Researcher: One arginine stands out at this site, touched by a run of side chains along a single binder helix. It belongs to the target, a LuxR C-terminal-related transcriptional regulator from Actinomycetes.

The target sequence, possibly one domain of the protein, is: MVIDPRVARAALRHDPPAPAPPPSAEDPQLAVLTPAEREVAVLVAQGLTNREIAARMVLAKGTVKNDVSALLRKIGSGNHTALALALDRLLRAQP

The starting minibinder, 87 residues long, is: PPSLSERERERLKRIVRREARRLQRGLRAVIRSGRITEEVVERYRRRFNALNRVVAIYLPEIANEVYEIMSDVIDEALDAVERRRAA

Here is the predicted structure of the unmutated complex.
Amino acid sequence: MVIDPRVARAALRHDPPAPAPPPSAEDPQLAVLTPAEREVAVLVAQGLTNREIAARMVLAKGTVKNDVSALLRKIGSGNHTALALALDRLLRAQP
Amino acid sequence: PPSLSERERERLKRIVRREARRLQRGLRAVIRSGRITEEVVERYRRRFNALNRVVAIYLPEIANEVYEIMSDVIDEALDAVERRRAA
Repeated sequence: MVIDPRVARAALRHDPPAPAPPPSAEDPQLAVLTPAEREVAVLVAQGLTNREIAARMVLAKGTVKNDVSALLRKIGSGNHTALALALDRLLRAQP
Repeated sequence: PPSLSERERERLKRIVRREARRLQRGLRAVIRSGRITEEVVERYRRRFNALNRVVAIYLPEIANEVYEIMSDVIDEALDAVERRRAA
């Protein structure tokens, strides 16, 4: 069984990092994303297809599709294009 | 967003669909020519993304249709790029 690289990456960061930074201006919609979802969100905001994201992250297309579905739900977008625009706006607004 | 008349909405849908199909045909022609590269795919993706922005703002009811046209041909193009690298 091949371990999903995102799972392996998360496992390597199991030890708590340095203390959490103080509350930031980060939009609450971005704050609810997992680190893996955040990586996918950056690429979705660039307008990449699921296939292109999978190639860049060295993941299966199905894994990316699941992450995009989670982003659609958490961000509240009805389709991939609306999601990409919403994420682009949110990421550009980060301090 | 501003309200478009039904006639204006139908005209814009026809324009968008025509452009999406034109982009699809153009990229498929590059695939058939054997000259497909990642740079060409990126150039077409940028053109599709510009179209998708219009759809997301003004014509959300056809957003899935236009996205699928892009996704299908981009997948075809990436398969062709991989075949060239394996050759």

How do they meet?

Modeller: All structures and binding effects here are computed in silico, not measured. That arginine, target Arg51, forms salt bridges with Asp79 and Glu82 on binder helix 3, while binder Tyr67 hydrogen-bonds to target His80. Binder helix 2 pairs its Arg45 with target Glu52 and covers target Thr81 and Leu85. Each mutant is compared with the reference, the best design so far.

Researcher: What about Asn49Leu in helix 2 with Met70Tyr in helix 3? Binder Asn49 hydrogen-bonds to the backbone of target Gly47, and Met70 grazes target Thr49.

Modeller: The mutant far outperforms the start in silico and becomes the reference. Leu49 rests against Gly47, while Tyr70 takes over the backbone hydrogen bond and lies against Thr49. Binder Arg45 and Asp75 gain hydrogen bonds, although Asp75 loses its salt bridge to target Lys61. Covering the glycine while satisfying its backbone probably helps, but neither mutation can take sole credit.

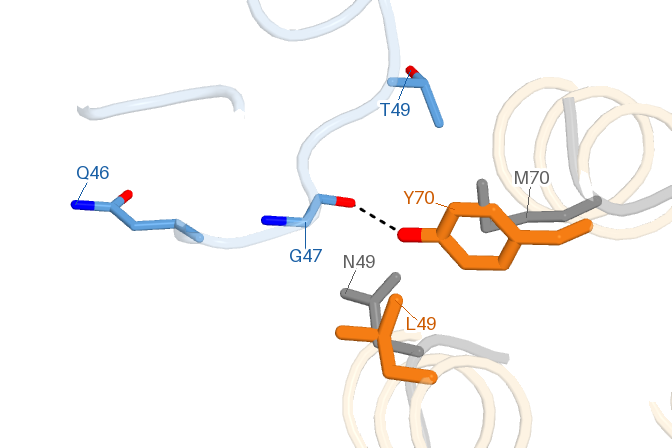
Asn49Leu and Met70Tyr, with old side chains gray, new ones orange, and target Gln46, Gly47 and Thr49 blue. Here and below, any dashes link polar atoms that lie close in one sampled model; the text counts only contacts that most of the models share.

Researcher: Binder Asn64, in helix 3, just brushes target Asn79. How does Asn64Asp fare?

Modeller: It ranks higher and is carried forward. The pose shifts, and Asp64 lightly touches target Asn79 and His80. Such faint contacts do not explain the gain.

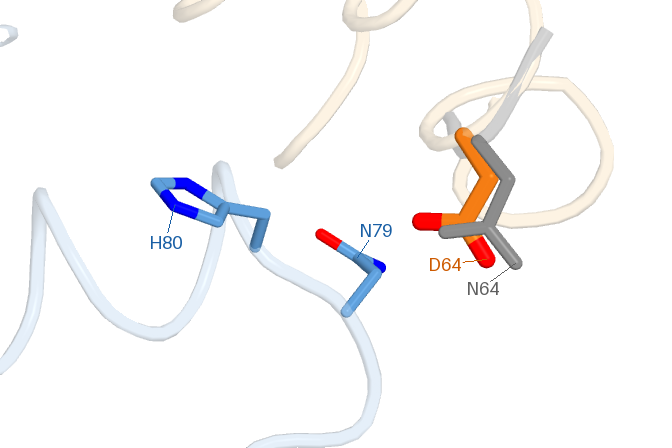
Asn64Asp beside target Asn79 and His80.

Researcher: And Leu49Tyr, replacing the leucine that sits against target Gly47?

Modeller: That comes out far behind in the prediction, so leucine stays. Tyr49 lies against target Leu85 instead, in a shifted pose. The ring may be too bulky for the close approach to the glycine.

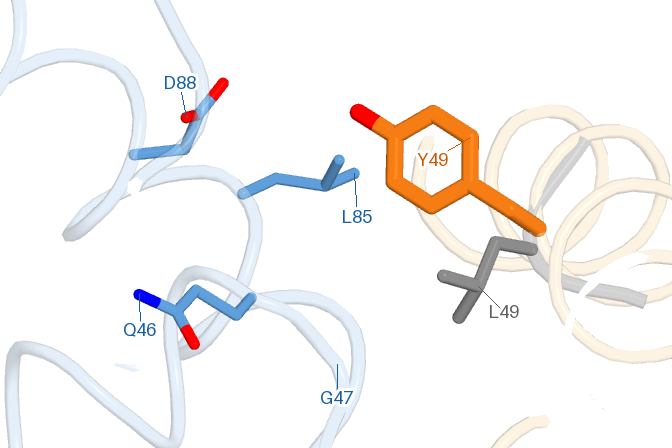
Leu49Tyr with target Gln46, Gly47, Leu85 and Asp88.

Researcher: In helix 2, Arg45 bonds to target Glu52 and the Gly47 backbone, while Asn52 skims target Thr81. What do Arg45Leu and Asn52Leu do together?

Modeller: They are predicted to be strongly deleterious, and the binder cannot be placed reliably. Leucine can supply neither the salt bridge nor the hydrogen bond of arginine, a plausible cause, though the mutations are not separated.

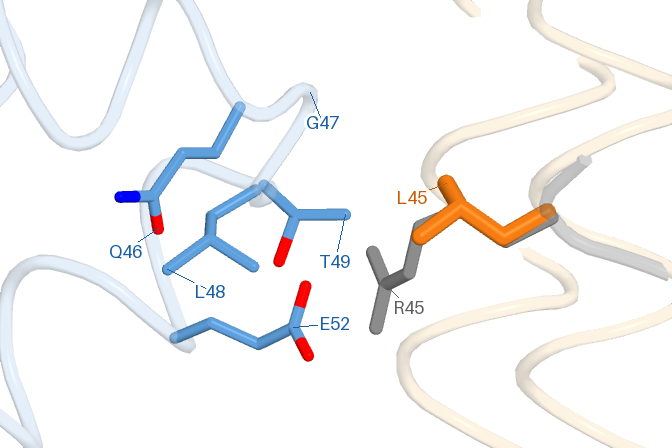
Arg45Leu laid onto the earlier pose, with target Gln46, Gly47, Leu48, Thr49 and Glu52.

Researcher: Take Arg53Met with Asp75Leu. Arg53, in helix 2, leans on target Leu85. Asp75, in helix 3, hydrogen-bonds to target Thr49 and contacts Arg51.

Modeller: This mutant ranks far lower, with no dependable binding geometry. Removing a hydrogen-bonding carboxylate beside a positive target residue may be costly, but the change at 53 could also contribute.

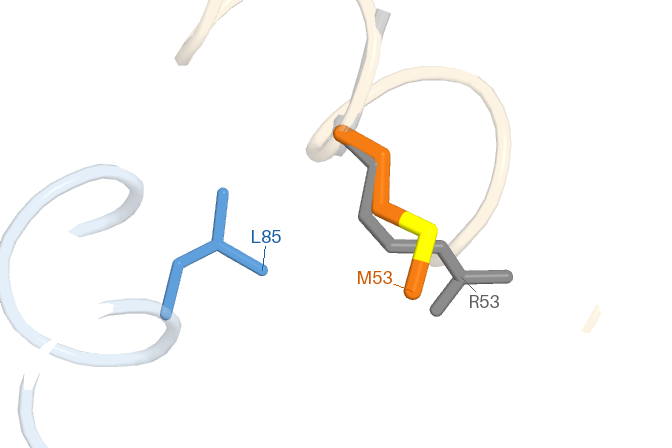
Arg53Met laid onto the earlier pose, near target Leu85.

Researcher: Suppose Leu49Asn restores the original residue, alongside Asn52Gly. The leucine covers target Gly47, and Asn52 hardly reaches target Thr81.

Modeller: The pair underperforms badly in silico. Asn49 only grazes target Gln46, without recovering its original hydrogen bond, and Gly52 remains marginal at Thr81. Lost packing could be responsible, as could glycine's tendency to loosen a helix.

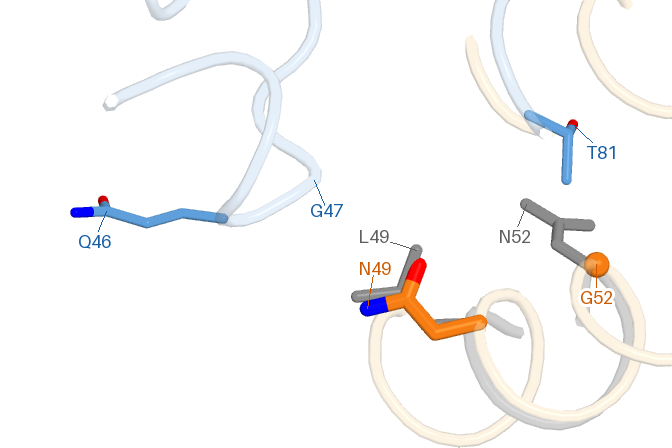
Leu49Asn and Asn52Gly with target Gln46, Gly47 and Thr81.

Researcher: What of Arg53Trp with Asp75His, changing the arginine on target Leu85 and the aspartate at target Thr49 and Arg51?

Modeller: They are expected to hurt greatly, and no trustworthy pose emerges. Histidine, like leucine, removes the negative charge near Arg51, and tryptophan adds bulk. Because both positions change together again, either could account for the loss.

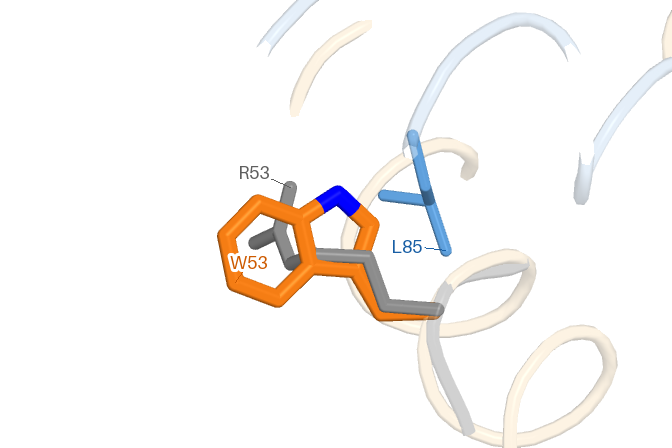
Arg53Trp laid onto the earlier pose, near target Leu85.

Researcher: Ala56, in helix 2, sits against target Thr81, and Tyr70 bonds to the target's Gly47 backbone. How do Ala56Leu and Tyr70His compare?

Modeller: Together they rank lower than the reference. The binder adopts a different pose, with Leu56 against target Ile75 and Leu87, and His70 touching Gly47 without the hydrogen bond. Leucine may not fit where alanine does, or histidine may be too short to make that bond.

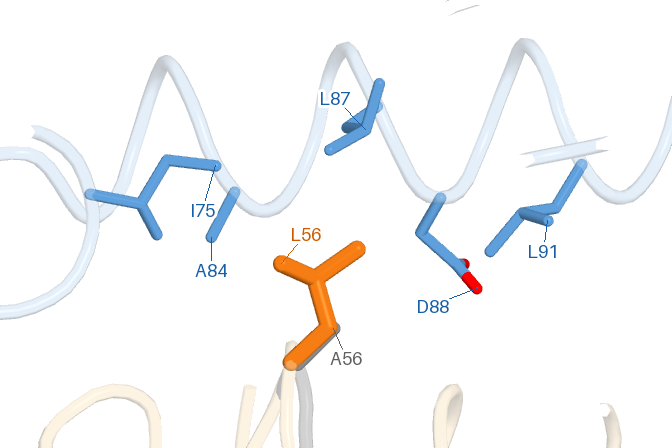
Ala56Leu, with the old binder laid onto the new pose, among target Ile75, Ala84, Leu87, Asp88 and Leu91.

Researcher: What does Asn52Gln do alone, given the asparagine's slight contact with target Thr81?

Modeller: It is predicted to be neutral, so Asn52 stays. The longer amide settles against Thr81, but that extra contact apparently adds little.

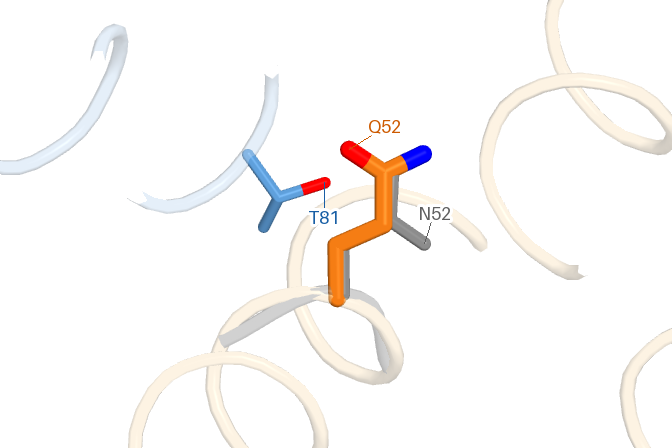
Asn52Gln near target Thr81, with the old binder laid onto the new pose.

Researcher: And Asn52Asp, at the same spot beside target Thr81?

Modeller: It comes out behind in the prediction. Asp52 also meets Thr81, but binder Ala56 loses that residue and binder Arg53 loses target Leu85. Since glutamine is tolerated, the charge may be what unsettles this patch.

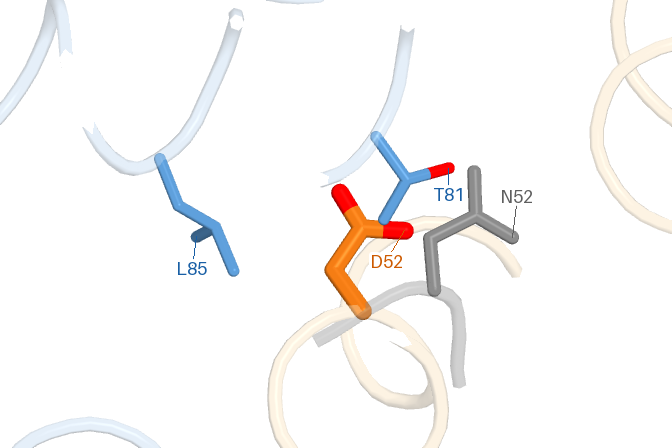
Asn52Asp near target Thr81 and Leu85, with the old binder laid onto the new pose.

Researcher: Ser71, in helix 3, makes only glancing contact with target Thr49. What happens with Ser71Asp?

Modeller: The mutant ranks much lower. Asp71 presses against Thr49, but binder Asp75 stops packing there, and binder Arg45 loses its bond to the target's Gly47 backbone. A new carboxylate one helical turn from Asp75 may repel it and disturb the local fit.

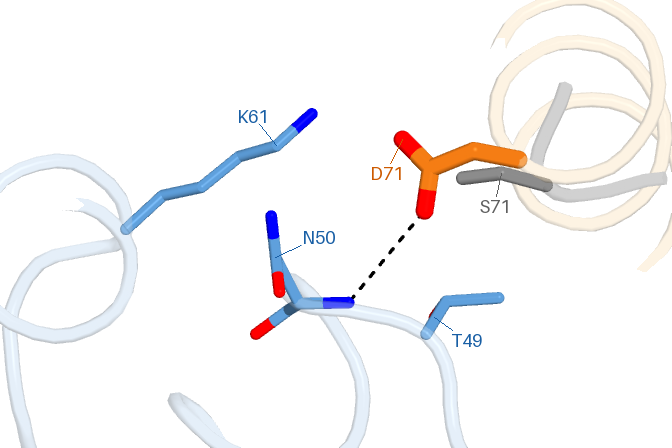
Ser71Asp with target Thr49, Asn50 and Lys61.

Researcher: How about Leu49Glu, where the leucine covers target Gly47?

Modeller: It is predicted to be highly deleterious. Glu49 scarcely reaches Gly47, and binder Asp75 loses its packing against target Thr49. Glycine offers no charged partner, so the spot seems to prefer a medium-sized nonpolar side chain, which also fits the tyrosine and asparagine results.

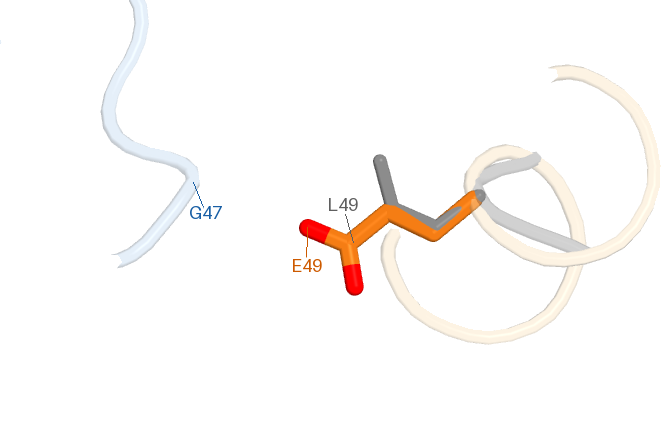
Leu49Glu near target Gly47, with the old binder laid onto the new pose.

Researcher: Binder Tyr70 hydrogen-bonds to that same glycine's backbone. What does Tyr70Ile give?

Modeller: It underperforms by a wide margin in silico. Ile70 has no consistent contact with the target, and new packing by binder Val55 and Ala56 against target Thr81 and Leu85 does not compensate. Tyrosine's reach and hydroxyl probably both matter.

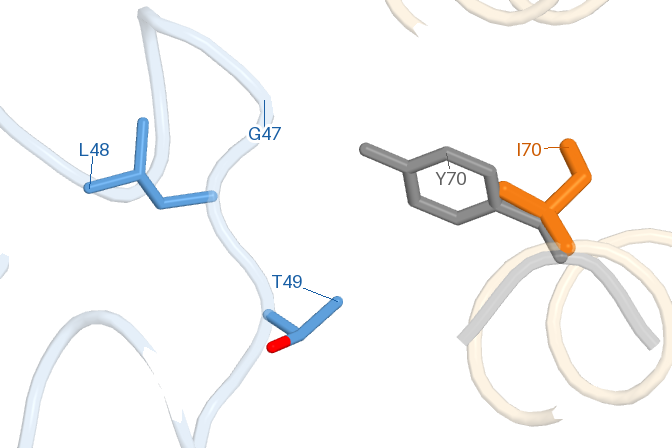
Tyr70Ile with target Gly47, Leu48 and Thr49.

Researcher: What about Ser71Gln, at the serine that brushes target Thr49?

Modeller: This one comes out ahead in the prediction and becomes the reference. Gln71 lies along Thr49 and hydrogen-bonds to the backbone of target Asn50. Binder Asp64 now contacts target Asn79 and bonds to both the backbone and side chain of target His80, while binder Tyr67 gives up its bond to His80. A long, neutral amide seems to reach a backbone partner that serine and aspartate miss.

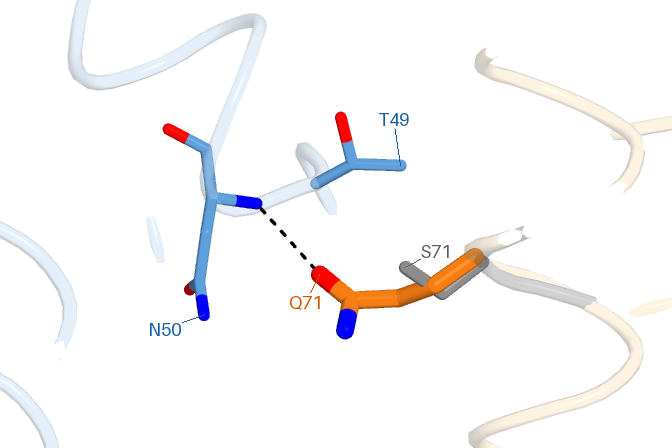
Ser71Gln near target Thr49 and Asn50, with the old binder laid onto the new pose.

Researcher: Ile69, in helix 3, has no lasting contact with the target. How does Ile69Leu do?

Modeller: It ranks about level with the reference and is not kept. Leu69 does not engage the target either, as might be expected for a conservative swap outside the interface.

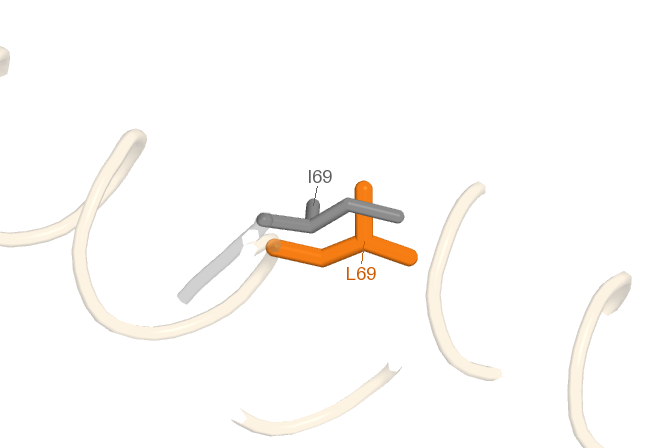
Ile69Leu, with no target residue close enough to be drawn.

Researcher: Consider Gln71Lys with Leu78Ile, both in helix 3. Gln71 contacts target Thr49 and the Asn50 backbone, and Leu78 rests on target Glu52.

Modeller: The combination is expected to hurt severely. Lys71 still touches Thr49 and Ile78 still touches Glu52, but the Asn50 bond disappears. Binder Asp64 loses its packing against target Asn79 and its bond to the His80 backbone, although binder Tyr67 regains its His80 bond. Losing the glutamine amide is a likely cause, but the branched isoleucine may share responsibility.

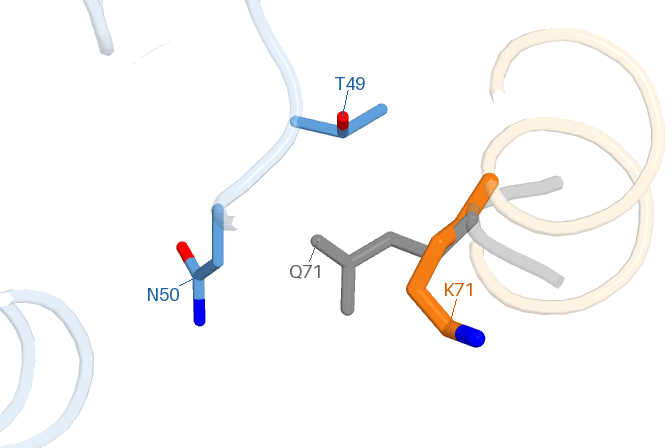
Gln71Lys with target Thr49 and Asn50.

Researcher: Which design ranks highest overall?

Modeller: The one carrying Asn49Leu, Asn64Asp, Met70Tyr and Ser71Gln. It far outperforms the start in silico, and its interface is predicted with confidence.

Its sequence is: PPSLSERERERLKRIVRREARRLQRGLRAVIRSGRITEEVVERYRRRFLALNRVVAIYLPEIADEVYEIYQDVIDEALDAVERRRAA

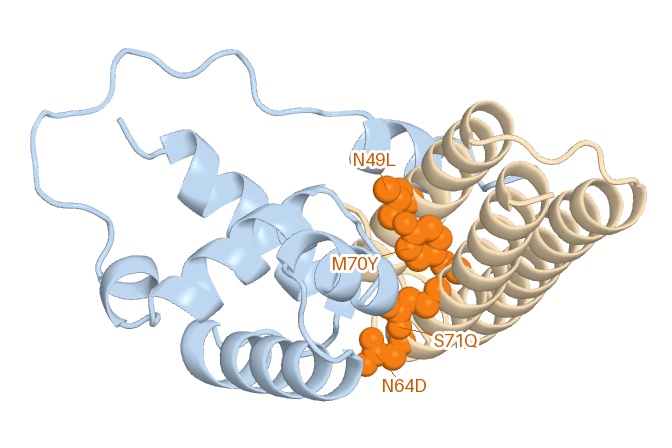
The whole final complex, with the target pale blue, the binder pale orange and side chains that differ from the start as orange spheres.

Researcher: What does this target want from a binder, then?

Modeller: The predictions favor a close fit to the target's backbone from Gly47 to Asn50. On the binder, that means a medium-sized nonpolar leucine at 49 to cover Gly47, a tyrosine at 70 to hydrogen-bond to it, and a neutral glutamine at 71 to reach Asn50. Aspartate is favored at 64, where it bonds to target His80 in the final model.

Complementary charges flank this center, with binder Asp75, Asp79 and Glu82 around target Arg51, and binder Arg45 opposite target Glu52. Binder Arg53 and the small Ala56 cover target Leu85 and Thr81. Support for these positions is less direct, since none is mutated alone.

The predictions disfavor tyrosine or glutamate at binder position 49, isoleucine at 70, and aspartate at 52 or 71. They also disfavor the paired mutations that remove Arg45, or Arg53 and Asp75 together, so those charged side chains are safest left in place.